The nanobody in this study covers a largely helical surface of archaeal prefoldin subunit beta. Leucine and phenylalanine side chains form a hydrophobic patch there, bordered by polar and charged residues and a proline-containing tail.

Target sequence: MNMSEETKNSLREFQEYQQQLRMILTQKTQLEMRLAETKKALEEISQHNPSEVYKIVGQIMLKTDSEKAKKGLDDEAEMIDVRLKSLKKQESSINDKLKSIQEKLEGSFKPPEQGGAQ

Starting nanobody: EVQLQASGGGLVQAGGSLRLSCAASGSVSSILWWAWYRQSPGKERELVAKSSPGRTEYADSVKGRFTISNDAAKNTVDLQMNSLKPEDTAVYYCNAGVIVEADGDIGAQDVWGQGTQVTVSS

The two are predicted to dock like this:
Amino acid sequence: MNMSEETKNSLREFQEYQQQLRMILTQKTQLEMRLAETKKALEEISQHNPSEVYKIVGQIMLKTDSEKAKKGLDDEAEMIDVRLKSLKKQESSINDKLKSIQEKLEGSFKPPEQGGAQ
Amino acid sequence: EVQLQASGGGLVQAGGSLRLSCAASGSVSSILWWAWYRQSPGKERELVAKSSPGRTEYADSVKGRFTISNDAAKNTVDLQMNSLKPEDTAVYYCNAGVIVEADGDIGAQDVWGQGTQVTVSS
Repeated sequence: MNMSEETKNSLREFQEYQQQLRMILTQKTQLEMRLAETKKALEEISQHNPSEVYKIVGQIMLKTDSEKAKKGLDDEAEMIDVRLKSLKKQESSINDKLKSIQEKLEGSFKPPEQGGAQ
Repeated sequence: EVQLQASGGGLVQAGGSLRLSCAASGSVSSILWWAWYRQSPGKERELVAKSSPGRTEYADSVKGRFTISNDAAKNTVDLQMNSLKPEDTAVYYCNAGVIVEADGDIGAQDVWGQGTQVTVSS
């Protein structure tokens, strides 16, 4: 392929942003799962009204009262929501950059309308 | 060398659903875009759906019925086809723009998979 250095640099830039996007989407998925678990715990506390629960800290379980546990879970859910909003902003920004690079590359690639699938 | 392998075609009754899948193999560094095209007998090949960063496009005839999605980790693209009509009968082709990298050099290829037949009976 005979490509200009400008085009090759755009391909490298595209790869770099695409890699960043993959990392952001992985983090989003992990946080969304963690949020779902946190909300399920809050739901179970609300439904069963326990006076005391156990919380896992590393390799140990610590007995704590239900109101402290609920507060901790509420705080965690809020922290996750803030982080998810930040990740959504980063995702949008990276998608905008990728779209801009794609538009610069558009004249170099066009899918053939009658391409030879084999 | 980069190859695309499509699967999931077949025969289905009108109103049914099919899911096409396409996987890229070989020395793929990144995907610039994924696309699905189709060709009916006596007609020109037409774009069905295209996915690129921040942009998803559908042919008017399939909007609301078909959904393109991809998995960057697996280098795959799917086309979920719902509410199928006899008019959707065609050979479906997956297409991708791929970035390849070797020995400090970088390039791009426009690659096509083999067609897969989708037949929708009345």

All structures and binding outcomes here are predictions from a modelled, scored interface, not measurements. Residues are numbered sequentially along each chain, not by an antibody scheme. Substitutions are always in the nanobody, and each variant is compared with the parent sequence, the best design so far.

## K50V/S52R

Neither Lys50 nor Ser52 in CDR2 has a lasting contact with the target. What does K50V/S52R do?

Prediction: The variant is predicted to bind better and becomes the parent sequence. The pose shifts: Arg52 forms a salt bridge with target Glu106 and rests against target Pro111, while Val50 grazes target Pro112. Arginine's reach may help, as may the tail's new packing against nanobody Trp33 and Leu47, but neither substitution is tested alone.

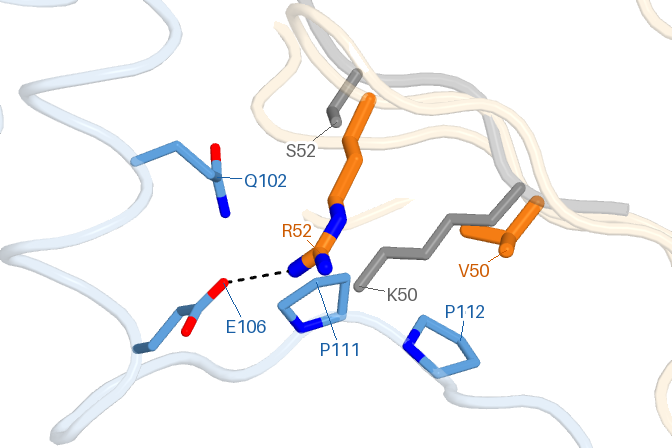
K50V/S52R near target Gln102, Glu106, Pro111 and Pro112, with old side chains gray, new ones orange and target residues blue. The close-ups each come from a single predicted structure, whose polar contacts are dashed; the description keeps to bonds found in a majority of the models.

## S30P/L32N/R52H/G107N

Ser30 hydrogen-bonds to target Gln18, Leu32 covers target Leu11 and Phe14, Arg52 pairs with target Glu106, and Gly107 makes only glancing contact. How does S30P/L32N/R52H/G107N fare?

Prediction: It comes out far behind, with no reliable pose. Placing polar asparagine against the hydrophobic patch is one plausible cost.

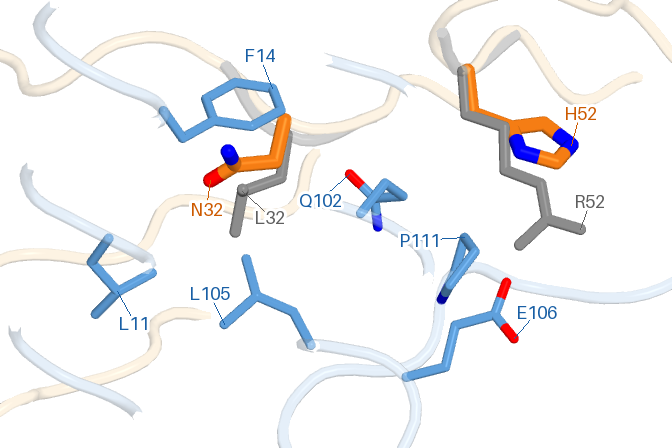
R52H and L32N overlaid on the parent pose, near target Leu11, Phe14 and Glu106.

## S29E/I99L

Ser29 hydrogen-bonds to target Gln15, and Ile99 in CDR3 lies against target Leu11 and Phe14. Does S29E/I99L matter?

Prediction: Expected binding is about the same, so the parent stays. Glu29 makes a backbone hydrogen bond with target Arg22, and Leu99 meets target Leu11 and Gln15, probably filling a similar hydrophobic role.

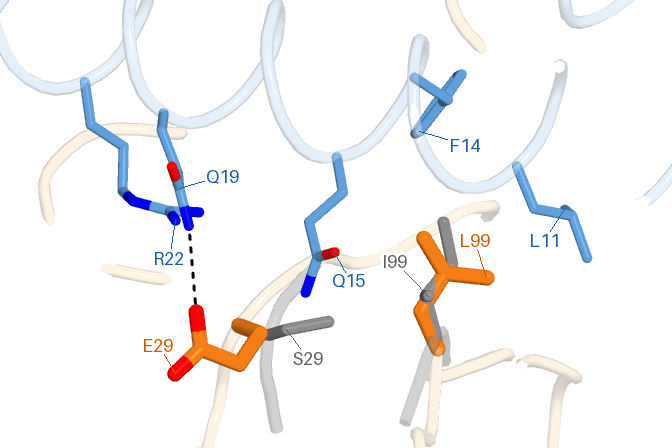
S29E/I99L beside target Leu11, Phe14, Gln15 and Arg22.

## E101R/I106Y

In CDR3, Glu101 hydrogen-bonds to target Gln15, while Ile106 nestles among target Lys8, Leu11 and Arg12. What follows from E101R/I106Y?

Prediction: The pair is predicted to diminish binding. Arg101 finds no steady partner, and Tyr106 contacts target Arg12 and hydrogen-bonds to target Gln15. That bond may not repay the hydrophobic contact it gives up with target Leu11.

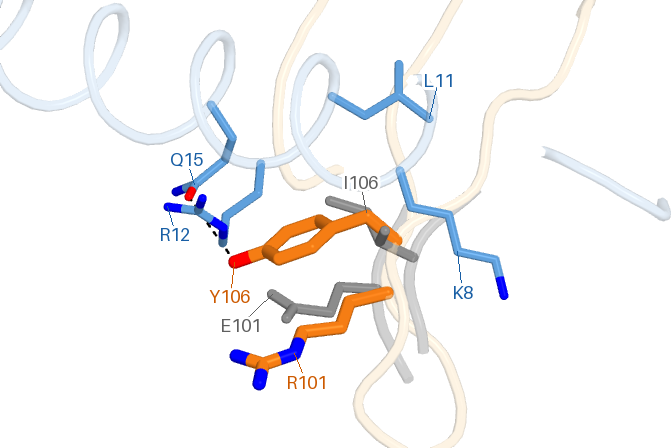
E101R/I106Y beside target Lys8, Leu11, Arg12 and Gln15.

## L32I/R52A

Leu32 sits on target Leu11 and Phe14, and Arg52 bridges to target Glu106. What happens with L32I/R52A?

Prediction: The variant is roughly level by the score and is not kept. Ile32 touches target Phe14, Leu105 and Phe109, Ala52 still meets target Pro111, and nanobody Trp33 gains hydrogen bonds to the tail's backbone. The salt bridge seems either dispensable or offset by these gains.

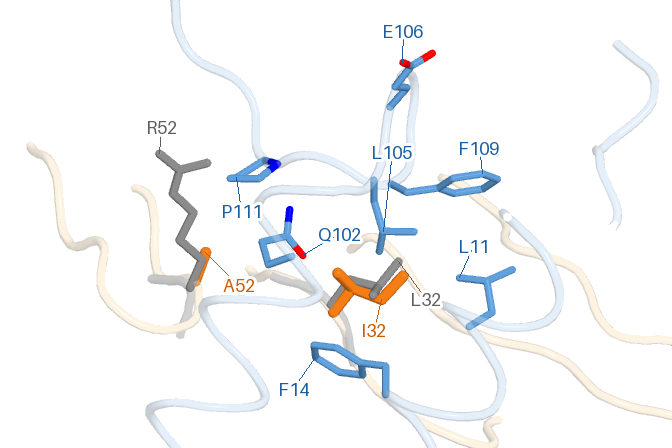
L32I/R52A among target Phe14, Leu105, Glu106, Phe109 and Pro111.

## R52K/P53L/D105N/I106R

Pro53 fits against target Phe14, Leu98 and Lys99, and Ile106 against target Leu11. Arg52 and Asp105 form salt bridges with target Glu106 and Lys8, respectively. Where does R52K/P53L/D105N/I106R lead?

Prediction: A weaker binder is expected, in a different pose. Lys52 moves to target Thr7 and Leu105, and Leu53 to target Glu106, while Asn105 and Arg106 largely disengage. Disturbing CDR2 and CDR3 together probably undermines the original fit.

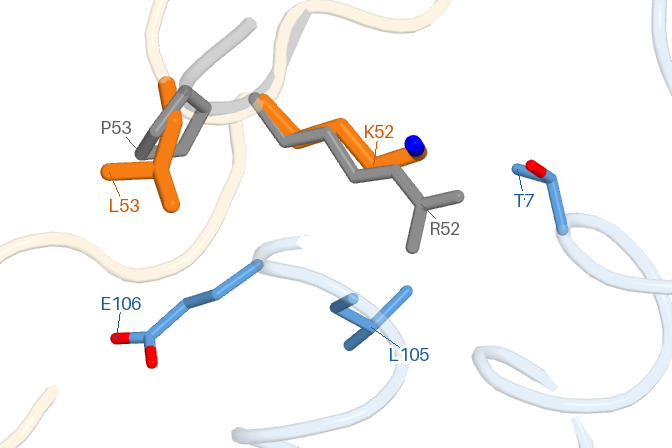
P53L and R52K near target Thr7, Leu105 and Glu106, with the parent overlaid on the new pose.

## S30L/E101K

Ser30 and Glu101 hydrogen-bond to target Gln18 and Gln15, respectively. What is the effect of S30L/E101K?

Prediction: This variant is predicted to bind far worse and cannot be placed with confidence. Leucine may crowd the helix, and lysine may be repelled by target Lys8 and Arg12.

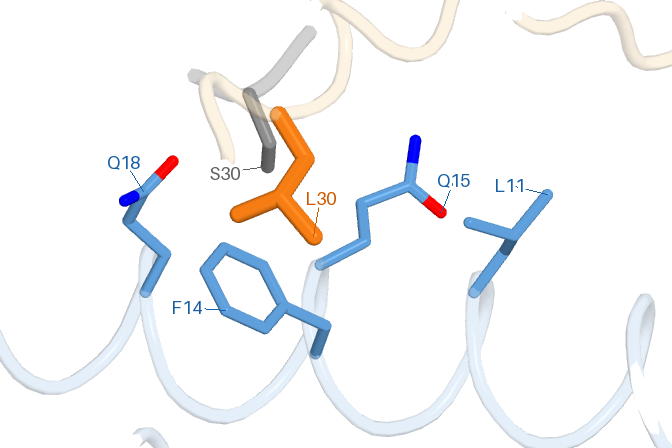
S30L overlaid on the parent pose, near target Phe14, Gln15 and Gln18.

## A59M/G107A

Ala59 only brushes target Gln114, as Gly107 does target Met3 and Leu11. Does A59M/G107A make a difference?

Prediction: Computed binding hardly moves, and the parent is retained. Both larger side chains keep the same faint contacts, suggesting that they lie at the rim.

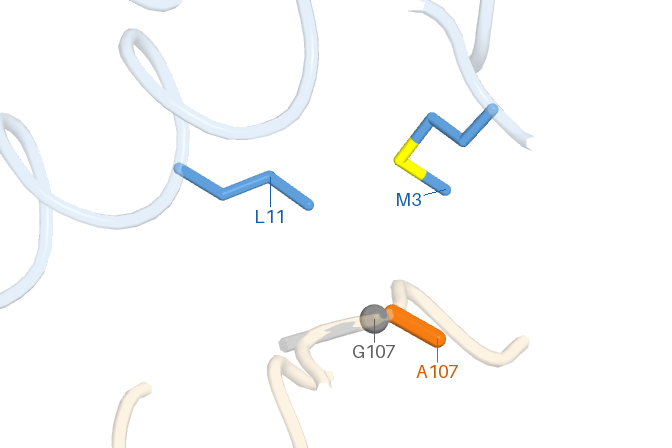
G107A beside target Met3 and Leu11.

## G54W/Y58E

In CDR2, Gly54 just reaches target Lys99, and Tyr58 skims target Gln114. What about G54W/Y58E?

Prediction: It roughly ties with the parent and is set aside. Trp54 spreads over target Asn95, Leu98 and Lys99, while Glu58 has no stable contact. Nanobody Trp33 and Leu47 lose some packing with the tail, which may cancel any gain.

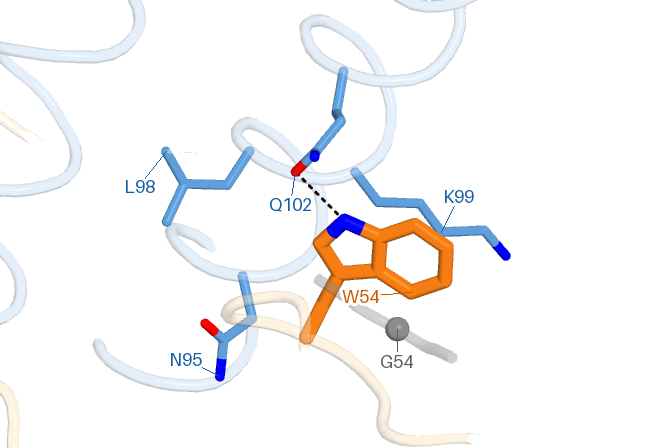
G54W beside target Asn95, Leu98, Lys99 and Gln102.

## P53D/E101R

Pro53 rests on target Phe14, Leu98 and Lys99, and Glu101 bonds to target Gln15. How does P53D/E101R compare?

Prediction: It is far inferior by the score. The pose changes, leaving Asp53 against target Glu106 and Arg101 unpartnered. Burying a carboxylate in proline's largely hydrophobic seat would likely be costly, though the charge reversal may contribute too.

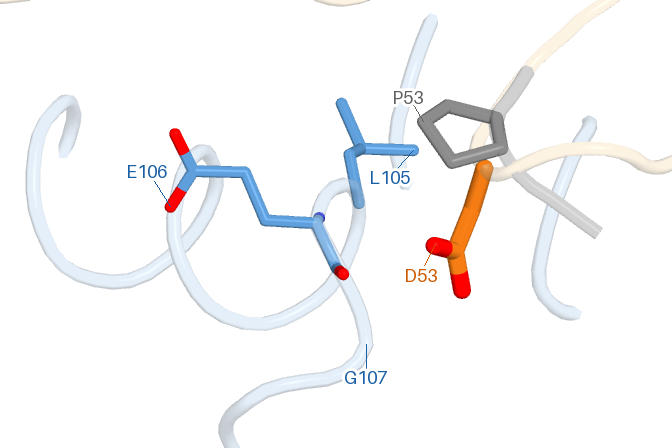
P53D near target Leu105, Glu106 and Gly107, with the parent overlaid on the new pose.

## S30H/L32F/P53V/G107S

Ser30, Leu32 and Pro53 gather around target Phe14, while Gly107 grazes target Met3 and Leu11. What comes of S30H/L32F/P53V/G107S?

Prediction: The variant is expected to be a weaker binder. His30 hydrogen-bonds to the backbone of target Gln15, Phe32 and Val53 both touch target Phe14 and Gln102, and Ser107 stays peripheral. Nanobody Leu47 lets go of the tail, so the new side chains may fit locally at a cost elsewhere.

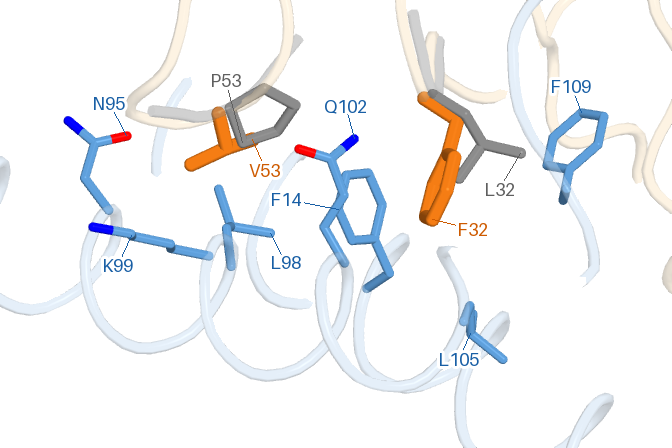
P53V and L32F among target Phe14, Leu98, Gln102, Leu105 and Phe109.

## G54Y/E57N/D105Y/A108W

Gly54 and Glu57 touch the target lightly, Asp105 pairs with target Lys8, and Ala108 tucks against target Leu11 and Phe109. What does G54Y/E57N/D105Y/A108W bring?

Prediction: It comes out behind. Tyr54 gains target Lys99 and Gln102 and Asn57 remains marginal, but Tyr105 loses the salt bridge and Trp108 keeps only target Phe109. Lost charge pairing and excess bulk are both plausible causes.

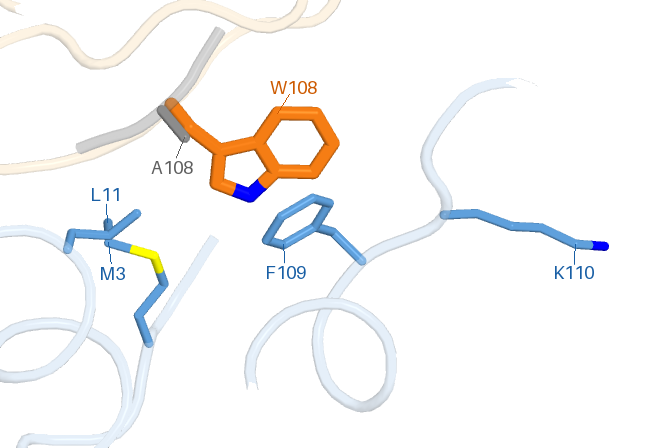
A108W beside target Met3, Leu11, Phe109 and Lys110.

## S29N/S30G/G54E/E57Y

Ser29 and Ser30 in CDR1 hydrogen-bond to target Gln15 and Gln18, whereas Gly54 and Glu57 scarcely engage. How does S29N/S30G/G54E/E57Y turn out?

Prediction: These substitutions are predicted to boost binding and are carried forward. Asn29 and Gly30 give up those bonds, and Tyr57 has no steady contact. However, Glu54 settles against target Asn95 and Lys99, and nanobody Arg55 engages target Lys99 and Gln102. The gains in CDR2 may outweigh the losses in CDR1.

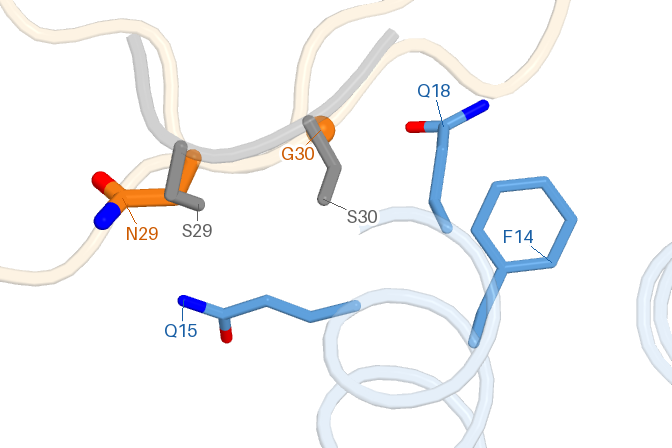
S30G and S29N beside target Phe14, Gln15 and Gln18.

## N29Y/I99R

Asn29 lightly touches target Gln15, and Ile99 covers target Leu11 and Phe14. What does N29Y/I99R change?

Prediction: A far weaker binder is expected, and no dependable pose emerges. The likeliest explanation is arginine's charge on the hydrophobic patch, where leucine appears tolerated, although tyrosine could share the blame.

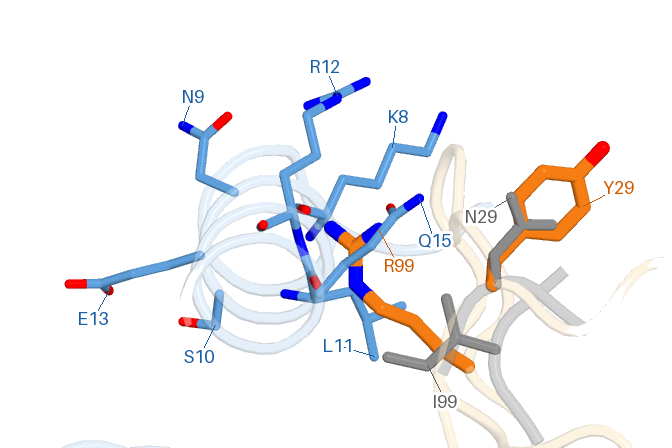
N29Y/I99R overlaid on the parent pose, near target Lys8, Leu11, Arg12 and Gln15.

## P53H/E54T/I106D/G107L

Pro53 contacts target Phe14 and Leu98, Glu54 meets target Asn95 and Lys99, Ile106 spans target Lys8, Leu11 and Arg12, and Gly107 sits at the rim. How does P53H/E54T/I106D/G107L do?

Prediction: It is predicted to bind worse. His53 hydrogen-bonds to target Asn95 but leaves target Phe14, and Asp106 forms a salt bridge with target Arg12 but leaves target Leu11. Thr54 and Leu107 make little contact. Polar bonds seem a poor trade for hydrophobic packing here.

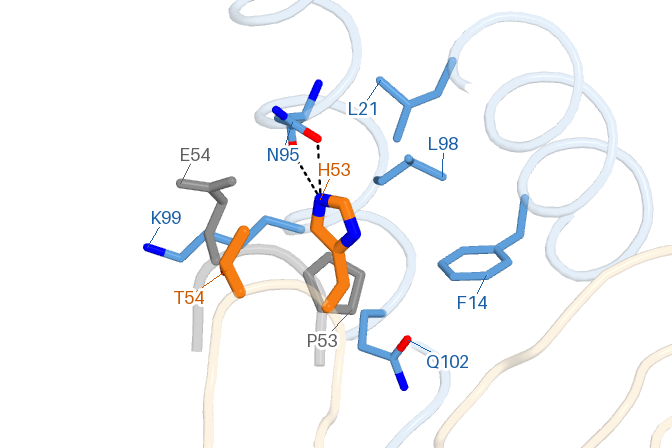
P53H and E54T among target Phe14, Asn95, Leu98 and Lys99.

## I31H/D105T

Ile31 makes a backbone hydrogen bond with target Gln18, and Asp105 pairs with target Lys8. What results from I31H/D105T?

Prediction: The variant falls far behind in the prediction, without a trustworthy pose. Threonine cannot form the salt bridge, and histidine might reshape CDR1, but their effects cannot be separated.

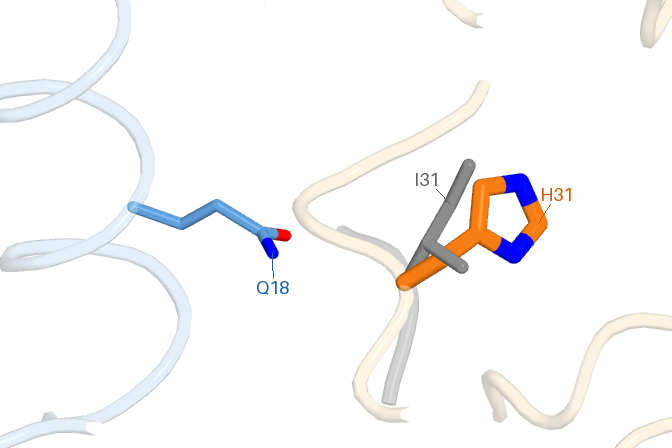
I31H overlaid on the parent pose, near target Gln18.

## G97M/G107E

In CDR3, Gly97 has no consistent target contact, and Gly107 skims target Met3 and Leu11. What happens with G97M/G107E?

Prediction: It is superior by the score and becomes the parent sequence. Met97 only brushes target Phe109, and Glu107 keeps glycine's faint contacts, so direct contacts do not explain the gain. The effect may be indirect, since nanobody Arg52 adds a hydrogen bond to target Gln102 and a salt bridge with target Glu113.

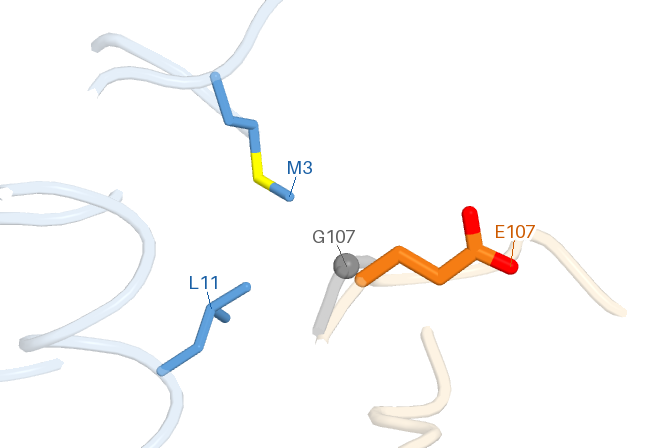
G107E beside target Met3 and Leu11.

## What this target wants

The best design carries S29N/S30G/K50V/S52R/G54E/E57Y/G97M/G107E. It is predicted to bind far better than the start, with a confidently modelled interface.

Final sequence: EVQLQASGGGLVQAGGSLRLSCAASGSVNGILWWAWYRQSPGKERELVAVSRPERTYYADSVKGRFTISNDAAKNTVDLQMNSLKPEDTAVYYCNAMVIVEADGDIEAQDVWGQGTQVTVSS

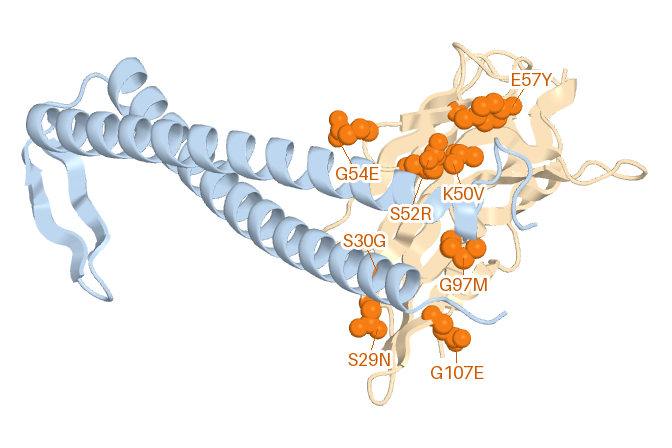
The final complex, with the target pale blue, the nanobody pale orange and the substituted side chains as orange spheres.

The predictions favor compact hydrophobic side chains over target Leu11, Phe14, Leu98 and Phe109, supplied by nanobody Leu32, Pro53, Ile99, Ile106 and Ala108. Nanobody Trp33, Leu47 and Val50 extend that packing to the tail around target Pro112.

Around this core, they favor complementary polar groups: Asp105 for target Lys8, Glu101 for target Gln15, and Arg52 and Arg55 for the cluster of target Glu103, Glu106 and Glu113. Nanobody positions 29, 54 and 107 appear to allow more variety.

They disfavor charged or polar residues on the hydrophobic patch, a positive charge at nanobody position 101, and replacing Pro53, Asp105 or Ile106. Because substitutions always come in groups, these are patterns across variants, not isolated effects. Overall, the predictions favor keeping the core intact and varying its edges.